Tuning a minibinder against a MarR family regulator

The target is a DNA-binding transcriptional regulator of the MarR family, from Actinomycetota. The site is mostly helical, combining aromatic and aliphatic side chains with polar neighbours and a short loop.

The target sequence, which may be one domain of the protein: MGTSEERELVGQWRELMTCYNKVACDLDRELQDQHGLGLSEFEALDRLIESGQEKLRMHELAEGMYLSQSAFSRTVARLERAGLVGRSMCMDDRRAMFVKPTDDGRARHAEARDTHRKVLGHHLG

The starting binder, 67 residues long: PPPFFEGITEEQLALAVPALILALARRGAHEAIREVKRRYREYRRSGRMTKAEVLAKFLEIYRRVRQ

Predicted starting complex, target first:
Amino acid sequence: MGTSEERELVGQWRELMTCYNKVACDLDRELQDQHGLGLSEFEALDRLIESGQEKLRMHELAEGMYLSQSAFSRTVARLERAGLVGRSMCMDDRRAMFVKPTDDGRARHAEARDTHRKVLGHHLG
Amino acid sequence: PPPFFEGITEEQLALAVPALILALARRGAHEAIREVKRRYREYRRSGRMTKAEVLAKFLEIYRRVRQ
Repeated sequence: MGTSEERELVGQWRELMTCYNKVACDLDRELQDQHGLGLSEFEALDRLIESGQEKLRMHELAEGMYLSQSAFSRTVARLERAGLVGRSMCMDDRRAMFVKPTDDGRARHAEARDTHRKVLGHHLG
Repeated sequence: PPPFFEGITEEQLALAVPALILALARRGAHEAIREVKRRYREYRRSGRMTKAEVLAKFLEIYRRVRQ
């Protein structure tokens, strides 16, 4: 790959990340300030609730999250510690680990969703 | 893939996905969004591609949509 082609791709990469970082920073700030919820934590709740299912397998939630394995694990742990999600095992398949929102998680999500969509809509514009 | 991408972290690659989805969504490029999601899922499941290779593919997808 030539130096000119490499420079163009690196430039495209930096452009994408700069644009996304601005959006992500705004979302994280507003969600923290108004609802005490980080962006990754909100996105996990949003995917759980918007799935239309009572719960998701851990790997199903992870597939919809674009986080490293360690960041994903930390996100779920924070939600659990805050009482916003719970883990459960299926009685029919004890090796399957599920995650589902609690009542507090559903309430927090309902409050935060309007903020998230408003801020995101401003950037999509 | 460009040598610059050989040093990216797992976190950086993971962040490229929502960044690209955002840029593609602004253009209504829903097929490209599905392709990005599919390729990232395959990377996570198999590990056959390196992080640098996956990122280079993402940027190729983005470039085609911009044209």

All structures and changes in binding here are computed predictions, unconfirmed by experiment.

At the start, the binder's first helix lies against target L9, V10 and W13. Its second runs past target W13, L16, Y20 and Y66, its third reaches target E63 and Y66, and its fourth returns to target W13 and L16. Each design mutates the incumbent, the best binder so far.

Problem: Binder K37, in the third helix, grazes target Y66. What does K37→L do?

Solution: The design ranks worse, and the starting binder stays. Leucine rests against target Y66, and binder L15 gains contact with target Y20, so the contacts do not explain the decline.

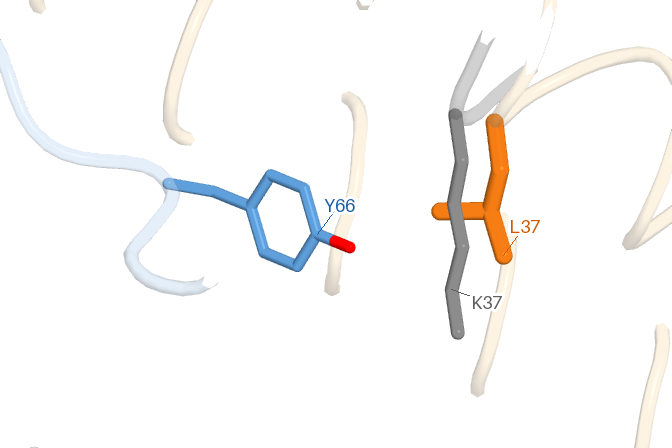
K37→L beside target Y66, with the old side chain gray, the new one orange and the target's residues blue. These views use one predicted model apiece and draw its polar contacts as dashes; the description keeps to bonds found in a majority of the models.

Problem: In the second helix, binder A16 touches target W13, while binder L22 meets target Y20, V23 and L124. How does A16→V + L22→F fare?

Solution: Computed binding goes down. Valine only brushes target W13 and M17, while phenylalanine gains target C19, L120 and H123 but leaves Y20. The added bulk may shift the helix, though either mutation could be responsible.

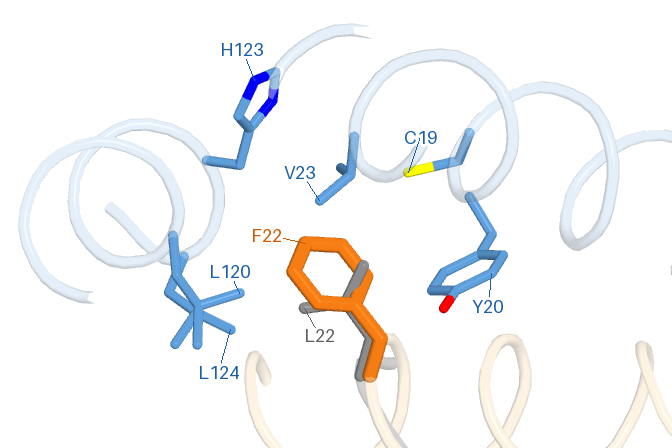
L22→F with target C19, Y20, V23, L120, H123 and L124.

Problem: Binder F4, in the first helix, lies against target V10 and W13 and makes a backbone hydrogen bond to target E6. What comes of F4→W?

Solution: The mutation is predicted to be harmful. Tryptophan keeps both nonpolar contacts, but the hydrogen bond disappears and binder P2 loses target E6. The larger ring probably displaces the binder's N-terminus.

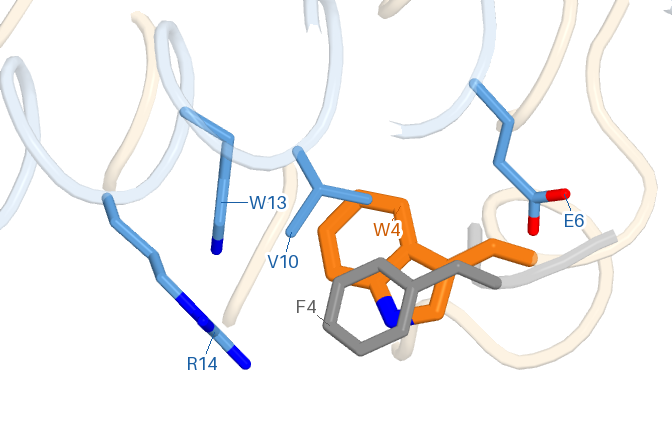
F4→W with target E6, V10, W13 and R14.

Problem: Binder R44, in the third helix, skims target A62, M65 and L67. Does R44→T matter?

Solution: It is predicted to be neutral and is not kept. Threonine makes no lasting target contact, suggesting that the arginine contributes little.

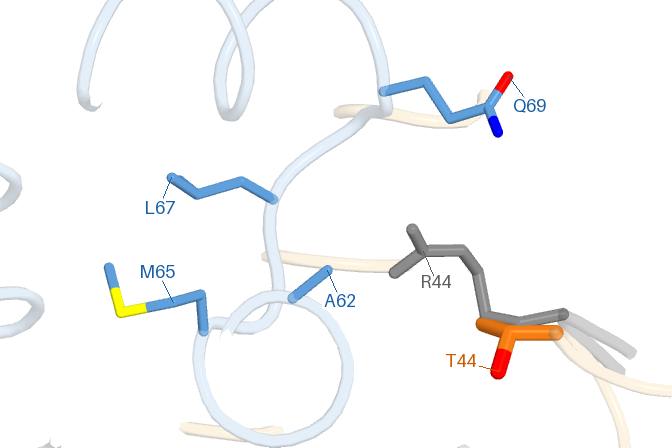
R44→T with target A62, M65, L67 and Q69.

Problem: Binder R26, in the second helix, hydrogen bonds to the backbone of target H123, and binder R63, in the fourth, grazes target L9 and Q12. What about R26→D + R63→S?

Solution: The design ranks about the same, and the incumbent stays. Aspartate loses the bond and just brushes target L124, while serine skims target Q12. Both arginines appear dispensable.

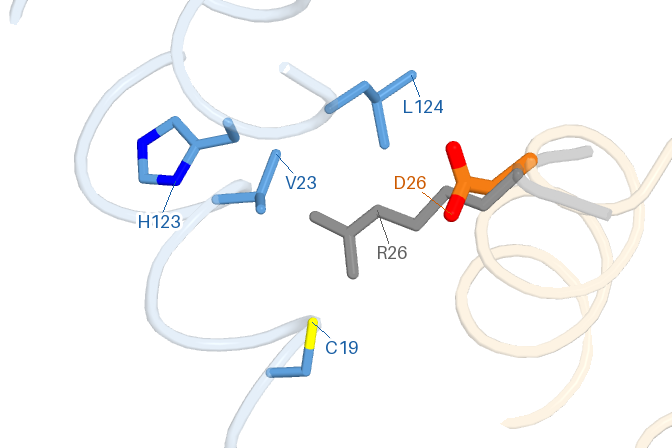
R26→D with target C19, V23, H123 and L124.

Problem: Binder P3, in the first helix, lightly touches target E6, and binder L15, in the second, grazes target M17, Y20 and Y66. Where does P3→A + L15→R land?

Solution: Predicted affinity increases, making this the new incumbent. Alanine forms a backbone hydrogen bond to target E6, plausibly through the amide hydrogen that proline lacks. Arginine, long and polar at its tip, hydrogen bonds to target N21. Either bond or both could account for the gain.

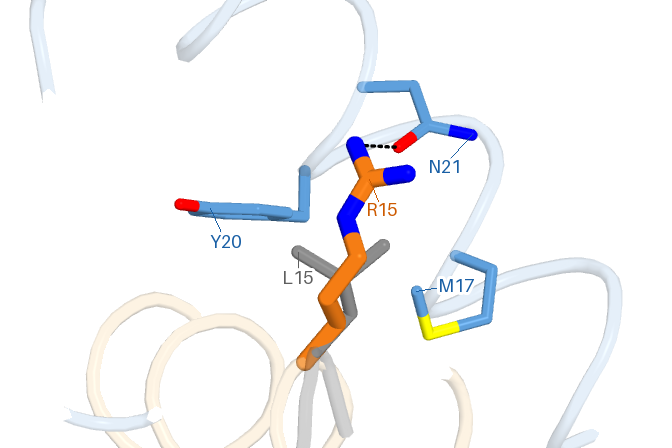
L15→R with target M17, Y20 and N21.

Problem: In the second helix, binder E11 contacts target S68, and binder A19 sits against target L16 and Y20. What follows from E11→Y + A19→M?

Solution: The design ranks far worse. Tyrosine hardly reaches target S68, while methionine spreads over target W13, L16, M17 and Y20. Methionine may crowd a space suited to alanine, but the loss of glutamate could also matter.

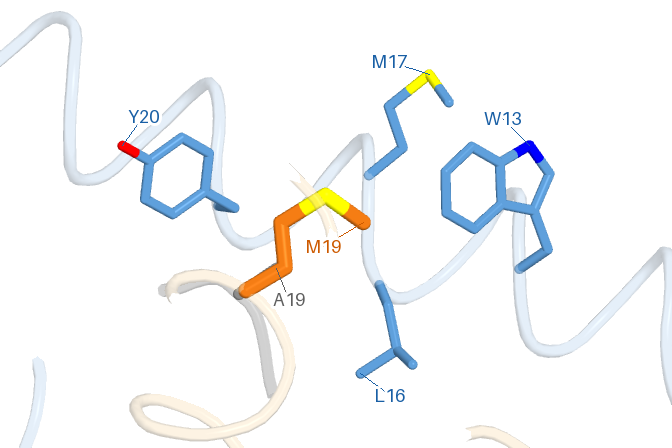
A19→M with target W13, L16, M17 and Y20.

Problem: Binder R15 hydrogen bonds to target N21, and binder L55, in the fourth helix, leans on target W13. How does R15→V + L55→F compare?

Solution: Computed binding goes down sharply. Valine trades the hydrogen bond for contact with target M17 and Y20. Phenylalanine still meets target W13, but binder F5 and Q12 lose that residue, and F5 also loses target V10. The missing bond and crowding around the tryptophan are both plausible causes.

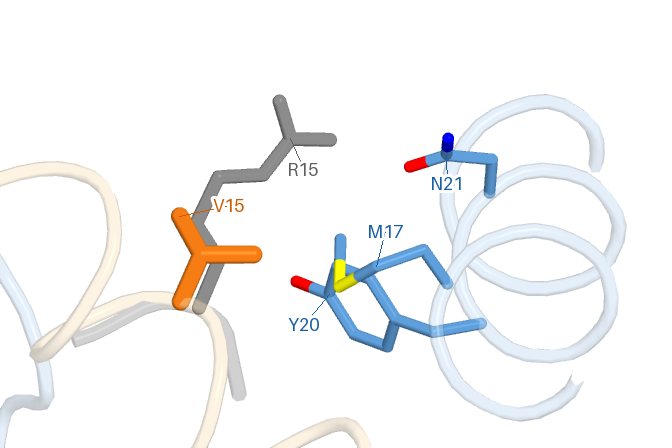
R15→V with target M17, Y20 and N21.

Problem: Binder R26 bonds to the backbone of target H123 and lies against target L124. What is the effect of R26→K?

Solution: Predicted affinity is essentially unchanged, so arginine stays. Lysine keeps the contact with target L124 without the hydrogen bond, which again seems to count for little.

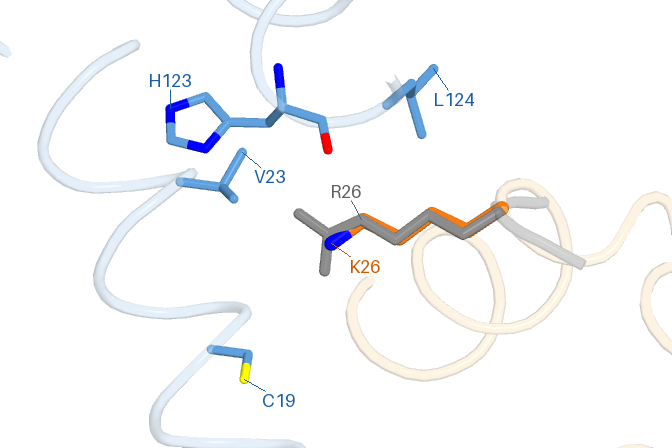
R26→K with target C19, V23, H123 and L124.

Problem: Binder L20, in the second helix, rests on target L16. What happens with L20→V?

Solution: The design ranks better and becomes the incumbent. Valine only grazes target L16, while binder F4 gains contact with target W13 and binder Q12 loses it. A shorter side chain may let the helices settle more comfortably, though the contacts give no clear explanation.

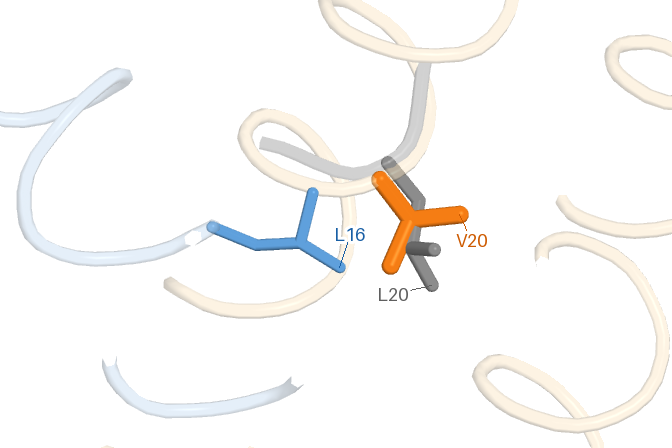
L20→V beside target L16.

Problem: Binder A16 now lightly touches target W13 and M17. How does A16→G turn out?

Solution: It is predicted to be strongly deleterious. The binder can no longer be placed reliably on the target, so its contacts are unknown. Glycine may destabilize the second helix, which carries much of the interface.

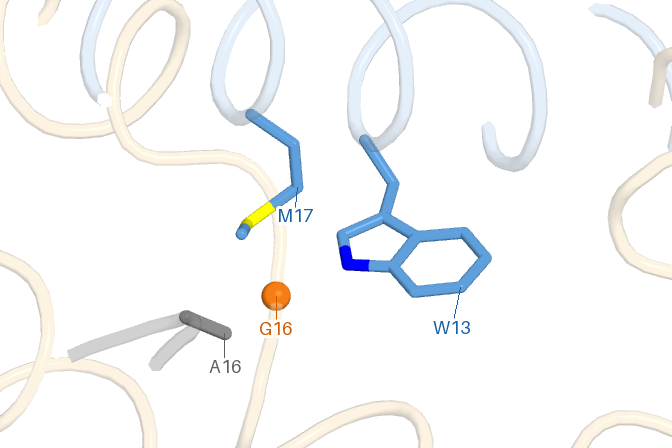
A16→G laid onto the earlier design's pose, with target W13 and M17.

Problem: Binder F5, in the first helix, covers target L9, V10 and W13, and binder L55 also meets that tryptophan. What does F5→L + L55→M bring?

Solution: Predicted affinity decreases. Methionine holds on to target W13, but the new leucine has no stable target contact, and binder P2 loses target E6 and L9. New salt bridges, from binder R63 and R66 to target E8 and E15 respectively, do not compensate. Losing the aromatic ring is a likely cause, although the pair does not isolate it.

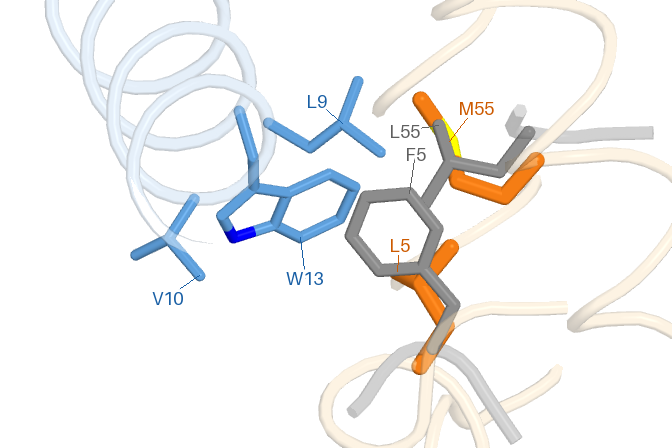
F5→L + L55→M with target L9, V10 and W13.

Problem: Binder L55 has target W13 as its partner. What does L55→Y do alone?

Solution: This design ranks far worse. Tyrosine touches and hydrogen bonds to target W13, but binder F5 loses target V10, and binder L59 loses target Q12 and W13. The ring seems to push its neighbours off the site, as phenylalanine may do at this position.

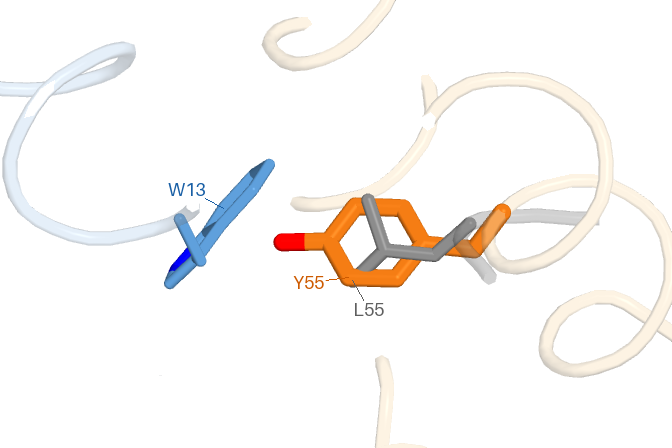
L55→Y beside target W13.

Problem: Binder L59, in the fourth helix, sits among target L9, Q12 and W13. What is the result of L59→H?

Solution: Computed binding goes down. Histidine keeps target Q12 and W13 but loses L9, and binder F5 slips from target V10. A flat, polar ring probably fits this largely nonpolar patch less well than leucine.

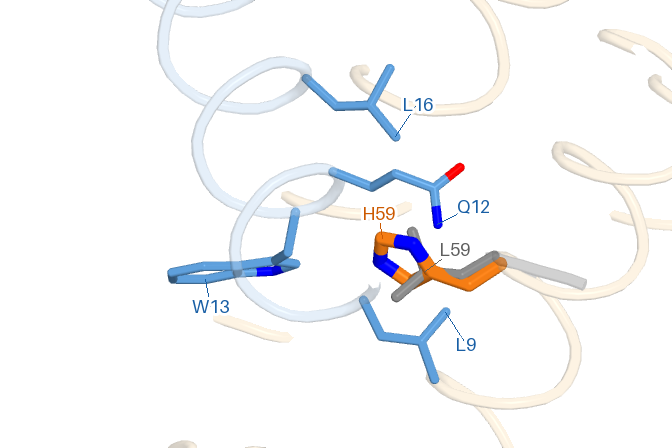
L59→H with target L9, Q12, W13 and L16.

Problem: Binder R26 still bonds to the backbone of target H123 and touches target L124. How does R26→K fare with binder V20 in place?

Solution: It is predicted to be harmless, but offers no gain and is not kept. Lysine again retains only target L124, supporting the idea that the hydrogen bond is optional.

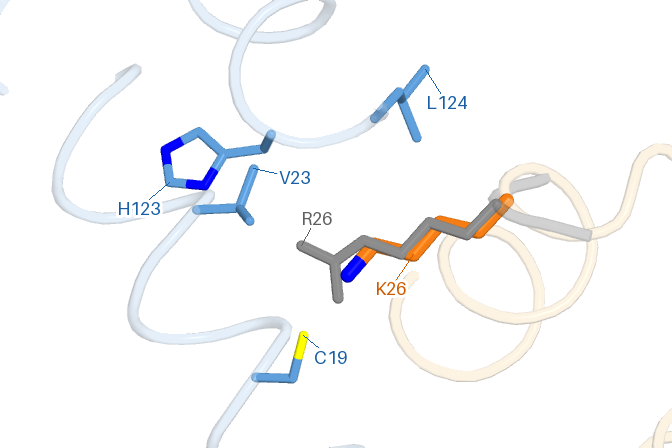
R26→K near target C19, V23, H123 and L124.

Problem: Binder P18, in the second helix, lies against target Y20 and Y66, and binder R66, in the fourth, skims target Q12. What comes of P18→Y + R66→Q?

Solution: Predicted affinity decreases steeply. Tyrosine keeps both aromatic partners and hydrogen bonds to target E43, while glutamine bonds to target Q12. Binder R44 also gains bonds to the target backbone. However, binder P2 loses target M1, and binder F4 loses its bond to target E6. The large ring may tilt the binder, though its effect cannot be separated from the glutamine's.

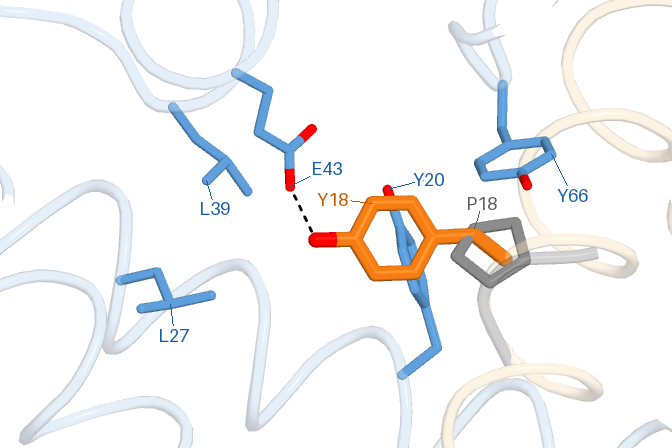
P18→Y with target Y20, L27, L39, E43 and Y66.

Problem: Binder Q12, in the second helix, brushes target W13. Does Q12→E change things?

Solution: Computed binding holds about level, and the incumbent stays. Glutamate has no persistent target contact, so this position appears peripheral.

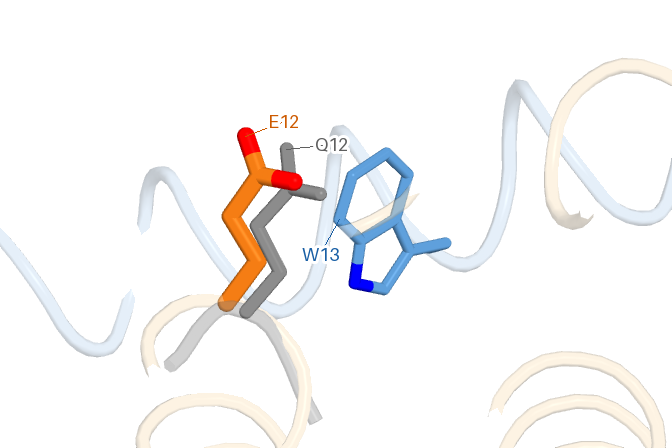
Q12→E beside target W13.

The best design carries P3→A + L15→R + L20→V. It ranks better than the start, and its interface is predicted with confidence.

Its sequence: PPAFFEGITEEQLARAVPAVILALARRGAHEAIREVKRRYREYRRSGRMTKAEVLAKFLEIYRRVRQ

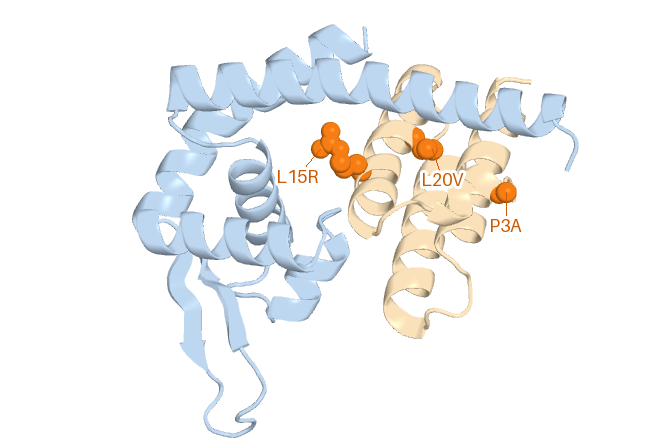
The final complex, with the target pale blue, the binder pale orange and the side chains that differ from the start as orange spheres.

The predictions favor a binder that fits nonpolar side chains closely around target W13, Y20 and Y66. Around target W13 and its neighbours, that means phenylalanines at binder positions 4 and 5 and leucines at 55 and 59. Binder V17, P18, I21 and Y40 cover target Y66, while binder P18, A19 and L22 cover target Y20.

Along the binder's second helix, the favored side chains are mostly compact: alanine at 16 and 19, proline at 18 and valine at 20, although the evidence at 18 and 19 comes from paired mutations. Binder A3 and R15, favored together, add hydrogen bonds to target E6 and N21. Binder positions 12, 26, 44 and 63 tolerate the replacements tried.

The predictions argue against glycine at binder position 16, tryptophan at 4, leucine at 37, histidine at 59 and tyrosine, or probably phenylalanine, at 55. They also discourage gaining a hydrogen bond or salt bridge at the expense of the fit around target W13.